Researcher: The target is a DUF6378 domain-containing protein from Pseudomonadaceae.

Target sequence: MRAPDFLKAGLGHMQDRAVTYDKPQGERSMGMTVALANVLLAEKLREPLSEEDGWNFMELLKLVRSKQGEFKADNYEDRAAYAGLAGEAAFDERGPKAADQDCIFIEAAPPAGGRS

Starting nanobody sequence: QVQLVESGGGSVQAGGSLRLSCAASGNTDSIFISGWFRQAPGKEREGVAALLVSKQKVYYADSVKGRFTVSLDNAKNTVYLQMNSLKPEDTALYYCAALADDDDDEDDPGYFSGYWGQGTQVTVSA

Predicted starting complex, target first:
């Protein structure tokens, strides 16, 4: 396998897991995981965990696992997917939001690929 | 897979009581945490209570502690939220949620399946 192959497989894993675990309208299952963790751990946390924190934890888990045992390609493929998902969560939380105010939403009809 | 169905929502006056139900079906043995969330108009969704199934321990948000009680009927795979001393600020769409570890063959430790119910409206008038 070459470097692009790991990134491509990571994208495939993310998409397959989205069909299985996530809501079609874009809510990731990590959102629920973190939301429940924040209820359970409220007295131990100085501030609530973010969805980004959840994806970063999963990336760390795969990093640690990549140093154990035999080579497994999914340890690296999944890290690529988790980094992307962490970036999406960070963008949704603290990315540029005001830039959308200049967008024209006339006929923002669903595009052909917008099915949930 | 797990399916969750909520019921028991409705309208009550302040000081009243309601009991919400969340019936689970499918691979319910894989559920290790369940919980209740609510979302009021114009507010973010907030956690109300969480049940850690293996220890049968319930955690409550401070805003509902002492007024709300979670119970579990294992025979019916149903979690209840008993809401007493209801206040207008308890008005919200209430969701039940469950996390399941139904992926015992994959090399993805700690990756869980999240399931939401459809939501049930609770309205508390002054």
């Amino acid at each position: 396998m070459r470097a692009p192959d790991f990134l491509k497989a990571g994208l495939g894993h993310m998409q397959d897991r989205a069909v299985t675990y996530d809501k079609p309208q874009g809510e990731r299952s990590m959102g629920m995981t973190v939301a429940l963790a924040n209820v359970l751990l409220a007295e131990k946390l100085r501030e609530p965990l973010s969805e980004e924190d959840g994806w970063n934890f999963m990336e760390l888990l795969k990093l640690v696992r990549s140093k154990q045992g035999e080579f497994k390609a999914d340890n690296y493929e999944d890290r690529a997917a988790y980094a992307g998902l962490a970036g999406e969560a960070a963008f949704d939380e603290r990315g540029p939001k005001a830039a959308d105010q200049d967008c024209i939403f006339i006929e923002a009809a669903p595009p052909a690929g917008g099915r949930s | 897979q797990v399916q969750l169905v909520e019921s028991g929502g409705g309208s009550v006056q302040a000081g009243g009581s309601l009991r919400l139900s969340c019936a689970a079906s499918g691979n319910t043995d894989s559920i290790f945490i369940s919980g209740w969330f609510r979302q009021a108009p114009g507010k973010e969704r907030e956690g109300v209570a969480a049940l850690l199934v293996s220890k049968q321990k319930v955690y409550y948000a401070d805003s509902v502690k002492g007024r709300f009680t979670v119970s579990l009927d294992n025979a019916k795979n149903t979690v209840y939220l008993q809401m007493n001393s209801l206040k207008p600020e308890d008005t919200a769409l209430y969701y039940c949620a469950a996390l399941a570890d139904d992926d015992d063959d994959e090399d993805d430790p700690g990756y869980f399946s999240g399931y939401w119910g459809q939501g049930t409206q609770v309205t508390v008038s002054a």

Modeller: All structures and binding outcomes here are computer predictions, not measurements.

Researcher: Numbering sequentially along each chain, what does Y111W do in the binder's CDR3?

Modeller: It is expected to make little difference, so the starting design stays. Tyr111 lies against the target's Arg17, Tyr21, Trp55, Met58 and Tyr82. Tryptophan trades Met58 and Tyr82 for Leu85 and keeps the rest, which suggests that this largely aromatic patch accepts either ring.

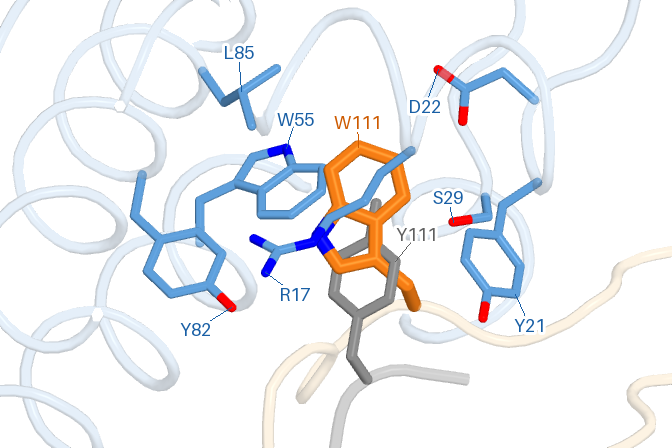
Y111W, with the old side chain gray, the new one orange and target residues blue, including Arg17, Tyr21, Trp55 and Leu85. In every panel, a dashed line is a polar contact in that particular model; the text counts only contacts that most of the models share.

Researcher: What about P109D, in the same loop?

Modeller: No real change is expected, and proline stays. Aspartate gives up proline's packing against target Leu61 and Arg65 for a salt bridge with Arg17 and a backbone hydrogen bond to Tyr82. However, the binder's Asp107 and Asp108 lose their respective salt bridges to target Lys72 and Arg17, so gains and losses may cancel.

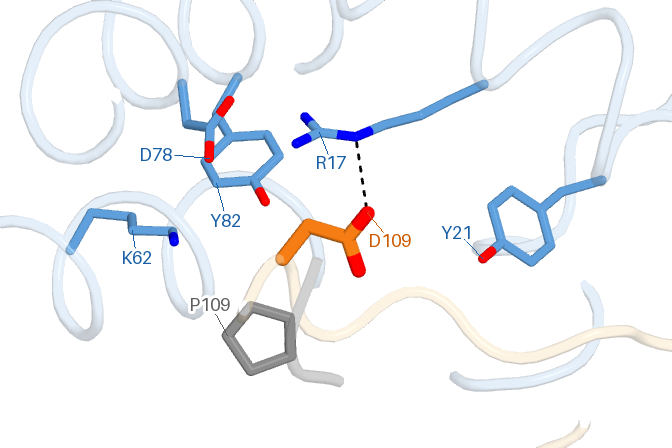
P109D, with the old binder laid onto the new pose, near target Arg17, Lys62 and Tyr82.

Researcher: And F112L, also in CDR3?

Modeller: This candidate is expected to be neutral and is not kept. Phe112 only grazes the target's Tyr21, Ser29 and Thr33, so there may be little packing to lose. Leucine makes a backbone hydrogen bond to Ser29, with no evident benefit.

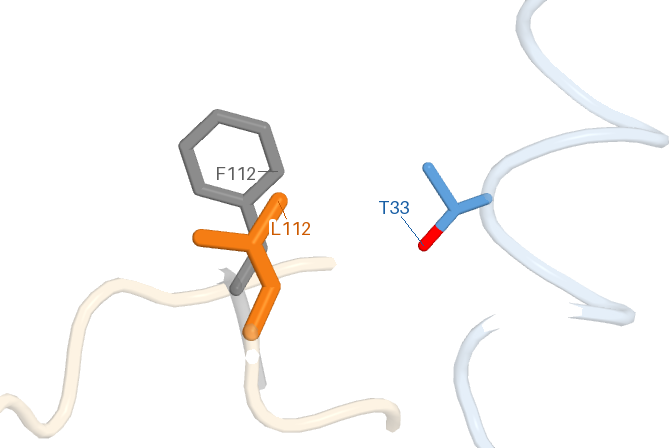
F112L beside target Thr33.

Researcher: How does A97R fare, at the base of CDR3?

Modeller: It is expected to hurt badly. Ala97 rests against target Met32, whereas with arginine the binder cannot be placed reliably. There are no new contacts to interpret, but a long, charged side chain probably fits poorly where a methyl group meets a hydrophobic surface.

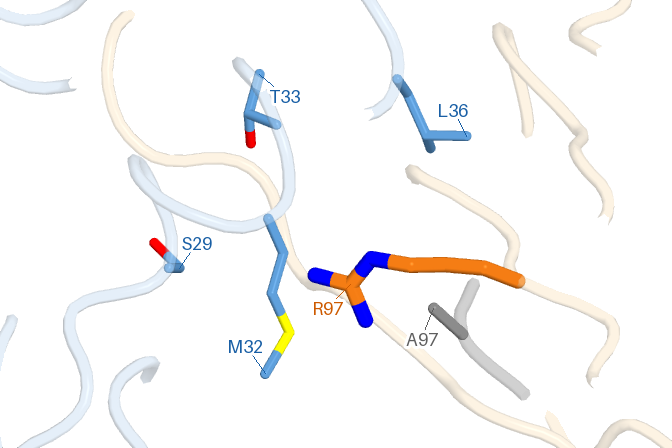
A97R with target Ser29, Met32, Thr33 and Leu36.

Researcher: What does S113Y do, further along CDR3?

Modeller: That substitution is expected to help, and it gives the best design so far. Serine touches only target Tyr21, while tyrosine reaches Thr20 as well. The broad ring plausibly covers more of that helix.

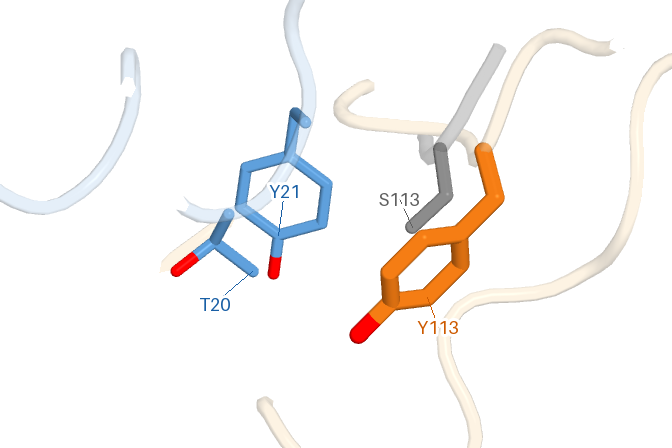
S113Y beside target Thr20 and Tyr21.

Researcher: With Tyr113 carried forward, what about G35L in CDR1?

Modeller: It is expected to hurt a great deal. Gly35 just brushes target Leu36, and the leucine version has no dependable pose. Glycine has no side chain, so its value may be the room it leaves.

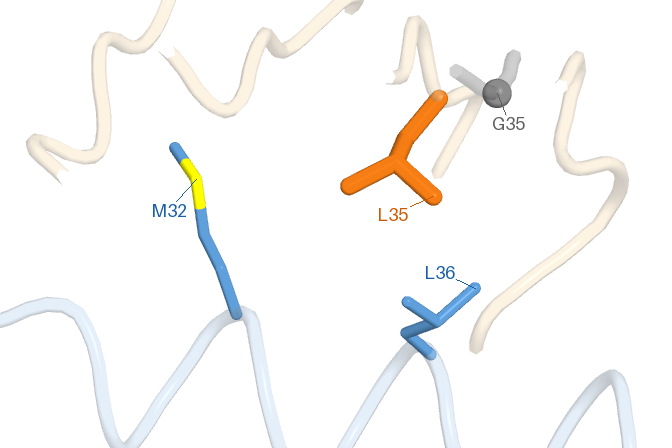
G35L near target Met32 and Leu36.

Researcher: What happens with Y111T in CDR3?

Modeller: Threonine is expected to hurt. The tyrosine sits against target Arg17, Tyr21, Trp55 and Tyr82, but threonine scarcely reaches even Arg17. The binder also loses a salt bridge to target Glu27 and backbone hydrogen bonds to Lys62 and Arg65, though its own Tyr115 picks up target Gln25. Since tryptophan is tolerated, this position seems to need a large ring.

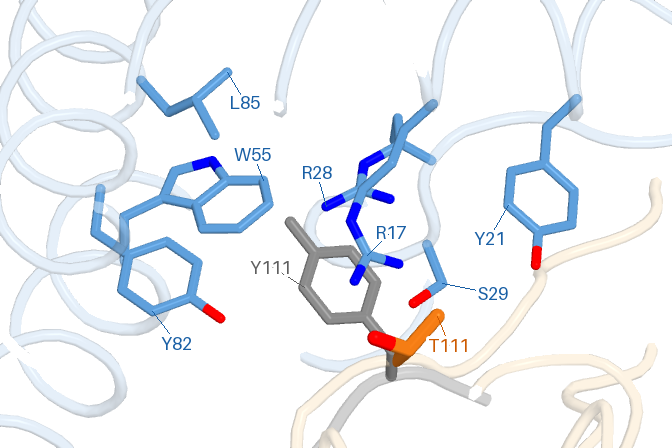
Y111T among target Arg17, Tyr21, Trp55 and Tyr82.

Researcher: And A97R on the design that carries Tyr113?

Modeller: Again it is expected to hurt severely. Alanine still meets target Met32, and arginine again leaves the binder's placement uncertain. The likely problem of bulk and charge persists with Tyr113 present.

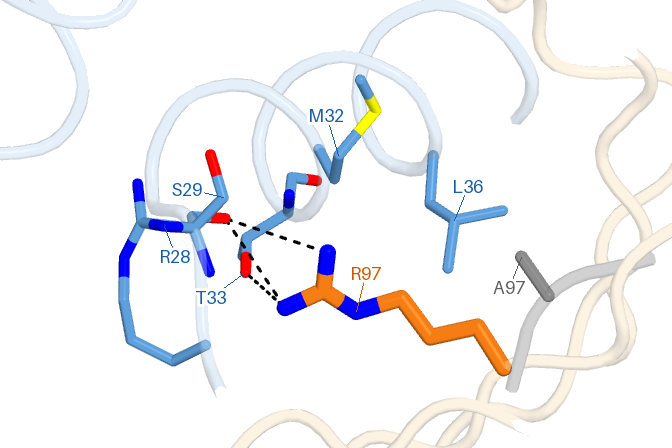
A97R with target Arg28, Ser29, Met32, Thr33 and Leu36.

Researcher: How about I33Y in CDR1?

Modeller: This candidate is expected to hurt binding greatly. Ile33 makes a hydrophobic contact with target Leu36, and no trustworthy pose emerges with tyrosine. Its longer, rigid side chain or polar hydroxyl may not suit a spot that accommodates a branched aliphatic group.

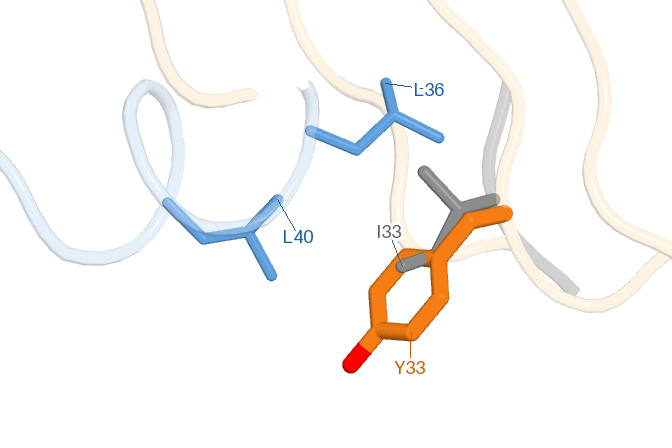
I33Y beside target Leu36 and Leu40.

Researcher: What does P109D do now that CDR3 has Tyr113?

Modeller: This time it is expected to help, and it joins the best design so far. Proline here touches only target Arg65. Aspartate lies against target Arg17, pairs with its positive charge and makes a backbone hydrogen bond to Tyr82. Binder Tyr111 also gains contact with target Ser29, and binder Gly114 a backbone hydrogen bond to target Lys23.

Binder Asp108 again loses its bridge to Arg17, and backbone bonds to target Lys62 and Arg65 disappear. The same substitution is neutral in the starting design, so Tyr113 may settle the loop in a way that makes the trade worthwhile.

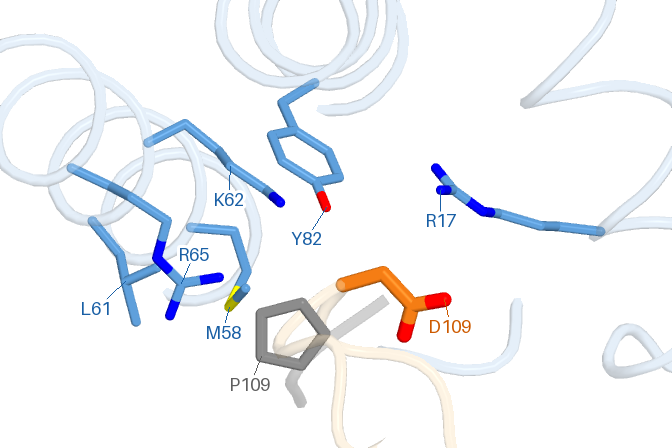
P109D with target Arg17, Lys62, Arg65 and Tyr82.

Researcher: With Asp109 carried forward, what about Y113T?

Modeller: It is expected to hurt, so tyrosine stays. Threonine keeps target Tyr21 but misses Thr20, much like the original serine. Nearby, the binder's Tyr111, Phe112 and Gly114 lose contacts with target Ser29, Thr33 and Lys23 respectively, although Tyr111 regains target Tyr82. Both small side chains fall short of tyrosine, which suggests that reach matters.

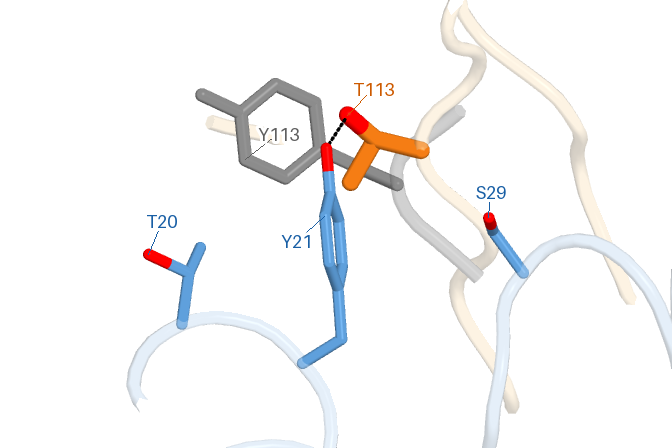
Y113T near target Thr20, Tyr21 and Ser29.

Researcher: And G35L, in CDR1 of this design?

Modeller: Once more it is expected to hurt sharply. Glycine's faint contact with target Leu36 gives way to a complex that cannot be modelled with confidence. The CDR3 changes apparently make no room for leucine here.

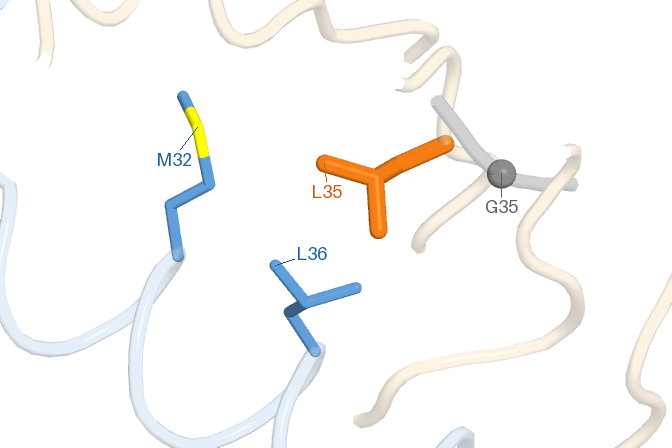
G35L alongside target Met32 and Leu36.

Researcher: How does F112L fare alongside Asp109 and Tyr113?

Modeller: Here it is expected to hurt. Phe112 now rests on target Thr33 and makes a backbone hydrogen bond to Ser29, and leucine keeps only the bond. The loop also loses packing against target Ser29 and its bond to Lys23, while its contacts around Arg17 rearrange. The ring seems to have acquired a role that it lacks in the starting design.

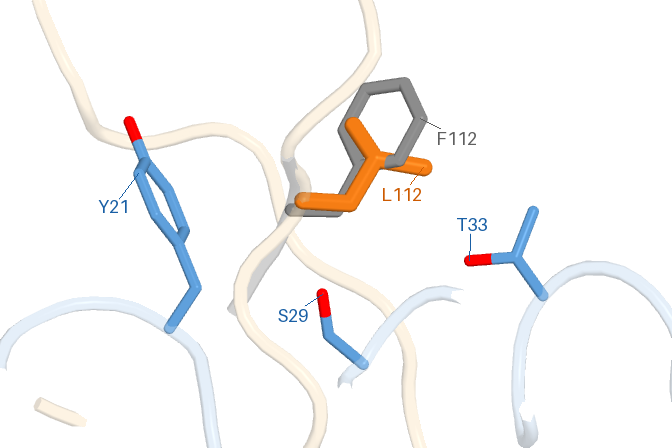
F112L with target Tyr21, Ser29 and Thr33.

Researcher: What about Y111W in this version of CDR3?

Modeller: It is again expected to change little, and tyrosine stays. Tryptophan holds target Arg17, Tyr21 and Trp55, exchanging Ser29 for Tyr82 and Leu85. The salt bridge to Arg17 passes from binder Asp109 to Asp108, so the loop appears to find a comparable arrangement.

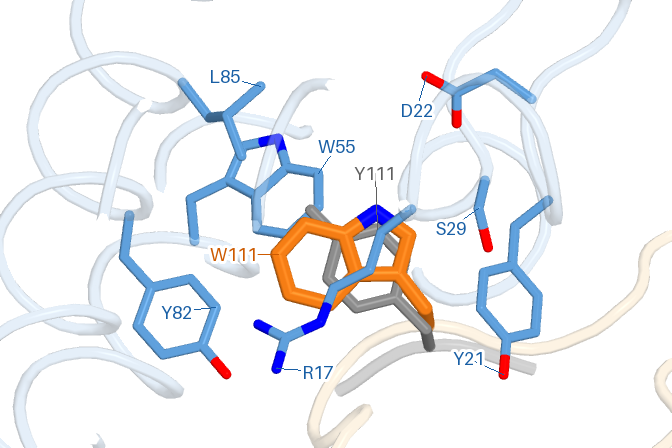
Y111W among target Arg17, Tyr21, Trp55, Tyr82 and Leu85.

Researcher: And F112S, next door?

Modeller: Serine is expected to hurt heavily. The backbone hydrogen bond to target Ser29 survives, but packing against Thr33 goes, as do binder Tyr111's contact with Ser29 and binder Gly114's bond to target Lys23. Leucine suffers similar losses, so the contacts alone don't explain the larger drop. Perhaps leucine retains hydrophobic bulk that small, polar serine cannot supply.

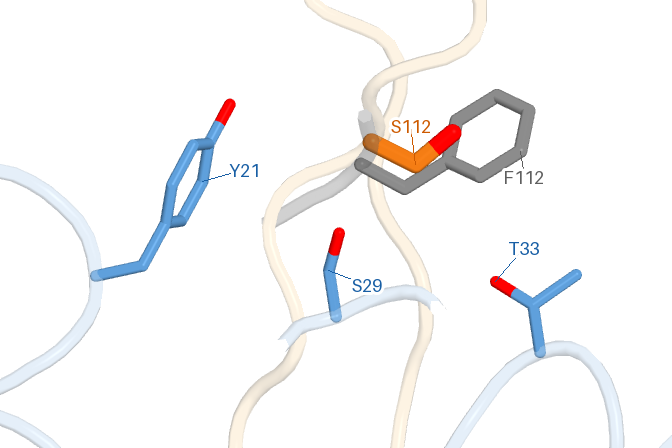
F112S near target Tyr21, Ser29 and Thr33.

Researcher: What does Y59G do in CDR2?

Modeller: It is expected to help, and this candidate becomes the best design so far. Tyr59 lies against target Val39 and Leu40, which glycine hardly reaches. However, binder Leu52 now meets Leu40, and binder Asp108 gains a backbone hydrogen bond to target Lys62. Removing the ring may let CDR2 sit more comfortably on the helix, though that is an inference.

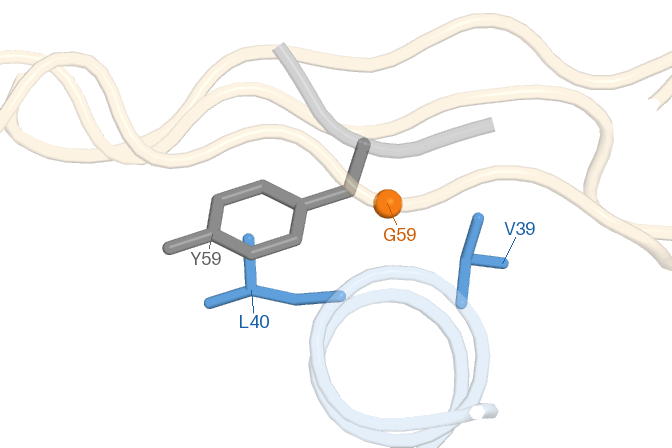
Y59G beside target Val39 and Leu40.

Researcher: With Gly59 carried forward, how about G114L in CDR3?

Modeller: That is expected to hurt badly. Gly114 only skims target Lys23 and Met32. Leucine presses against Ser29 and Met32, and the pose shifts. Binder Phe37 and Arg45 now meet Met32, while binder Leu99 loses it. Binder Tyr111 swaps target Arg17 for Met58, and binder Lys65 loses its salt bridge to target Glu43. The added bulk seems to win local contacts by displacing the wider interface.

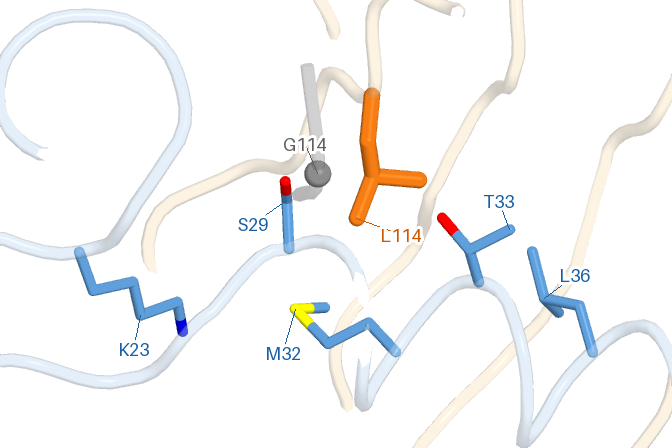
G114L with target Lys23, Ser29, Met32, Thr33 and Leu36.

Researcher: Which design is best overall?

Modeller: It is Y59G+P109D+S113Y, which is predicted to bind far better than the start, with moderate confidence in its modelled interface.

Final sequence: QVQLVESGGGSVQAGGSLRLSCAASGNTDSIFISGWFRQAPGKEREGVAALLVSKQKVGYADSVKGRFTVSLDNAKNTVYLQMNSLKPEDTALYYCAALADDDDDEDDDGYFYGYWGQGTQVTVSA

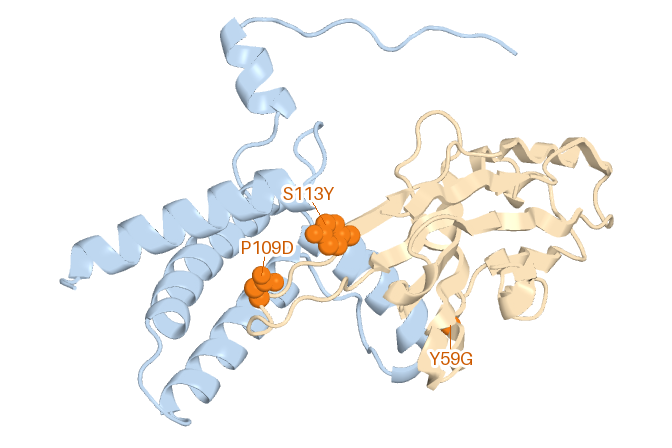
The whole final complex, with the target pale blue, the binder pale orange and the Y59G+P109D+S113Y changes as orange spheres.

Researcher: What does this target want from a binder?

Modeller: The predictions favor a CDR3 that combines rings with acidic residues. That means tyrosine or tryptophan at 111 against target Arg17, Tyr21 and Trp55, phenylalanine at 112 against Thr33, and tyrosine at 113 across Thr20 and Tyr21. With that tyrosine present, they favor aspartate at 109 to pair with target Arg17. Binder Asp107 and Asp108 bridge to target Lys72 and Arg65 in the final model, though no substitution tests them.

The target's helical surface of Met32, Ala35, Leu36, Val39 and Leu40 is met by hydrophobic binder residues: Ile33, Phe37, Ala50, Leu52, Leu99 and Trp116. Here the predictions favor leaving room, with glycine at binder positions 35, 59 and 114 and alanine at 97. They argue against leucine at 35 or 114, arginine at 97, tyrosine at 33, and small polar side chains in place of the rings at 111 to 113.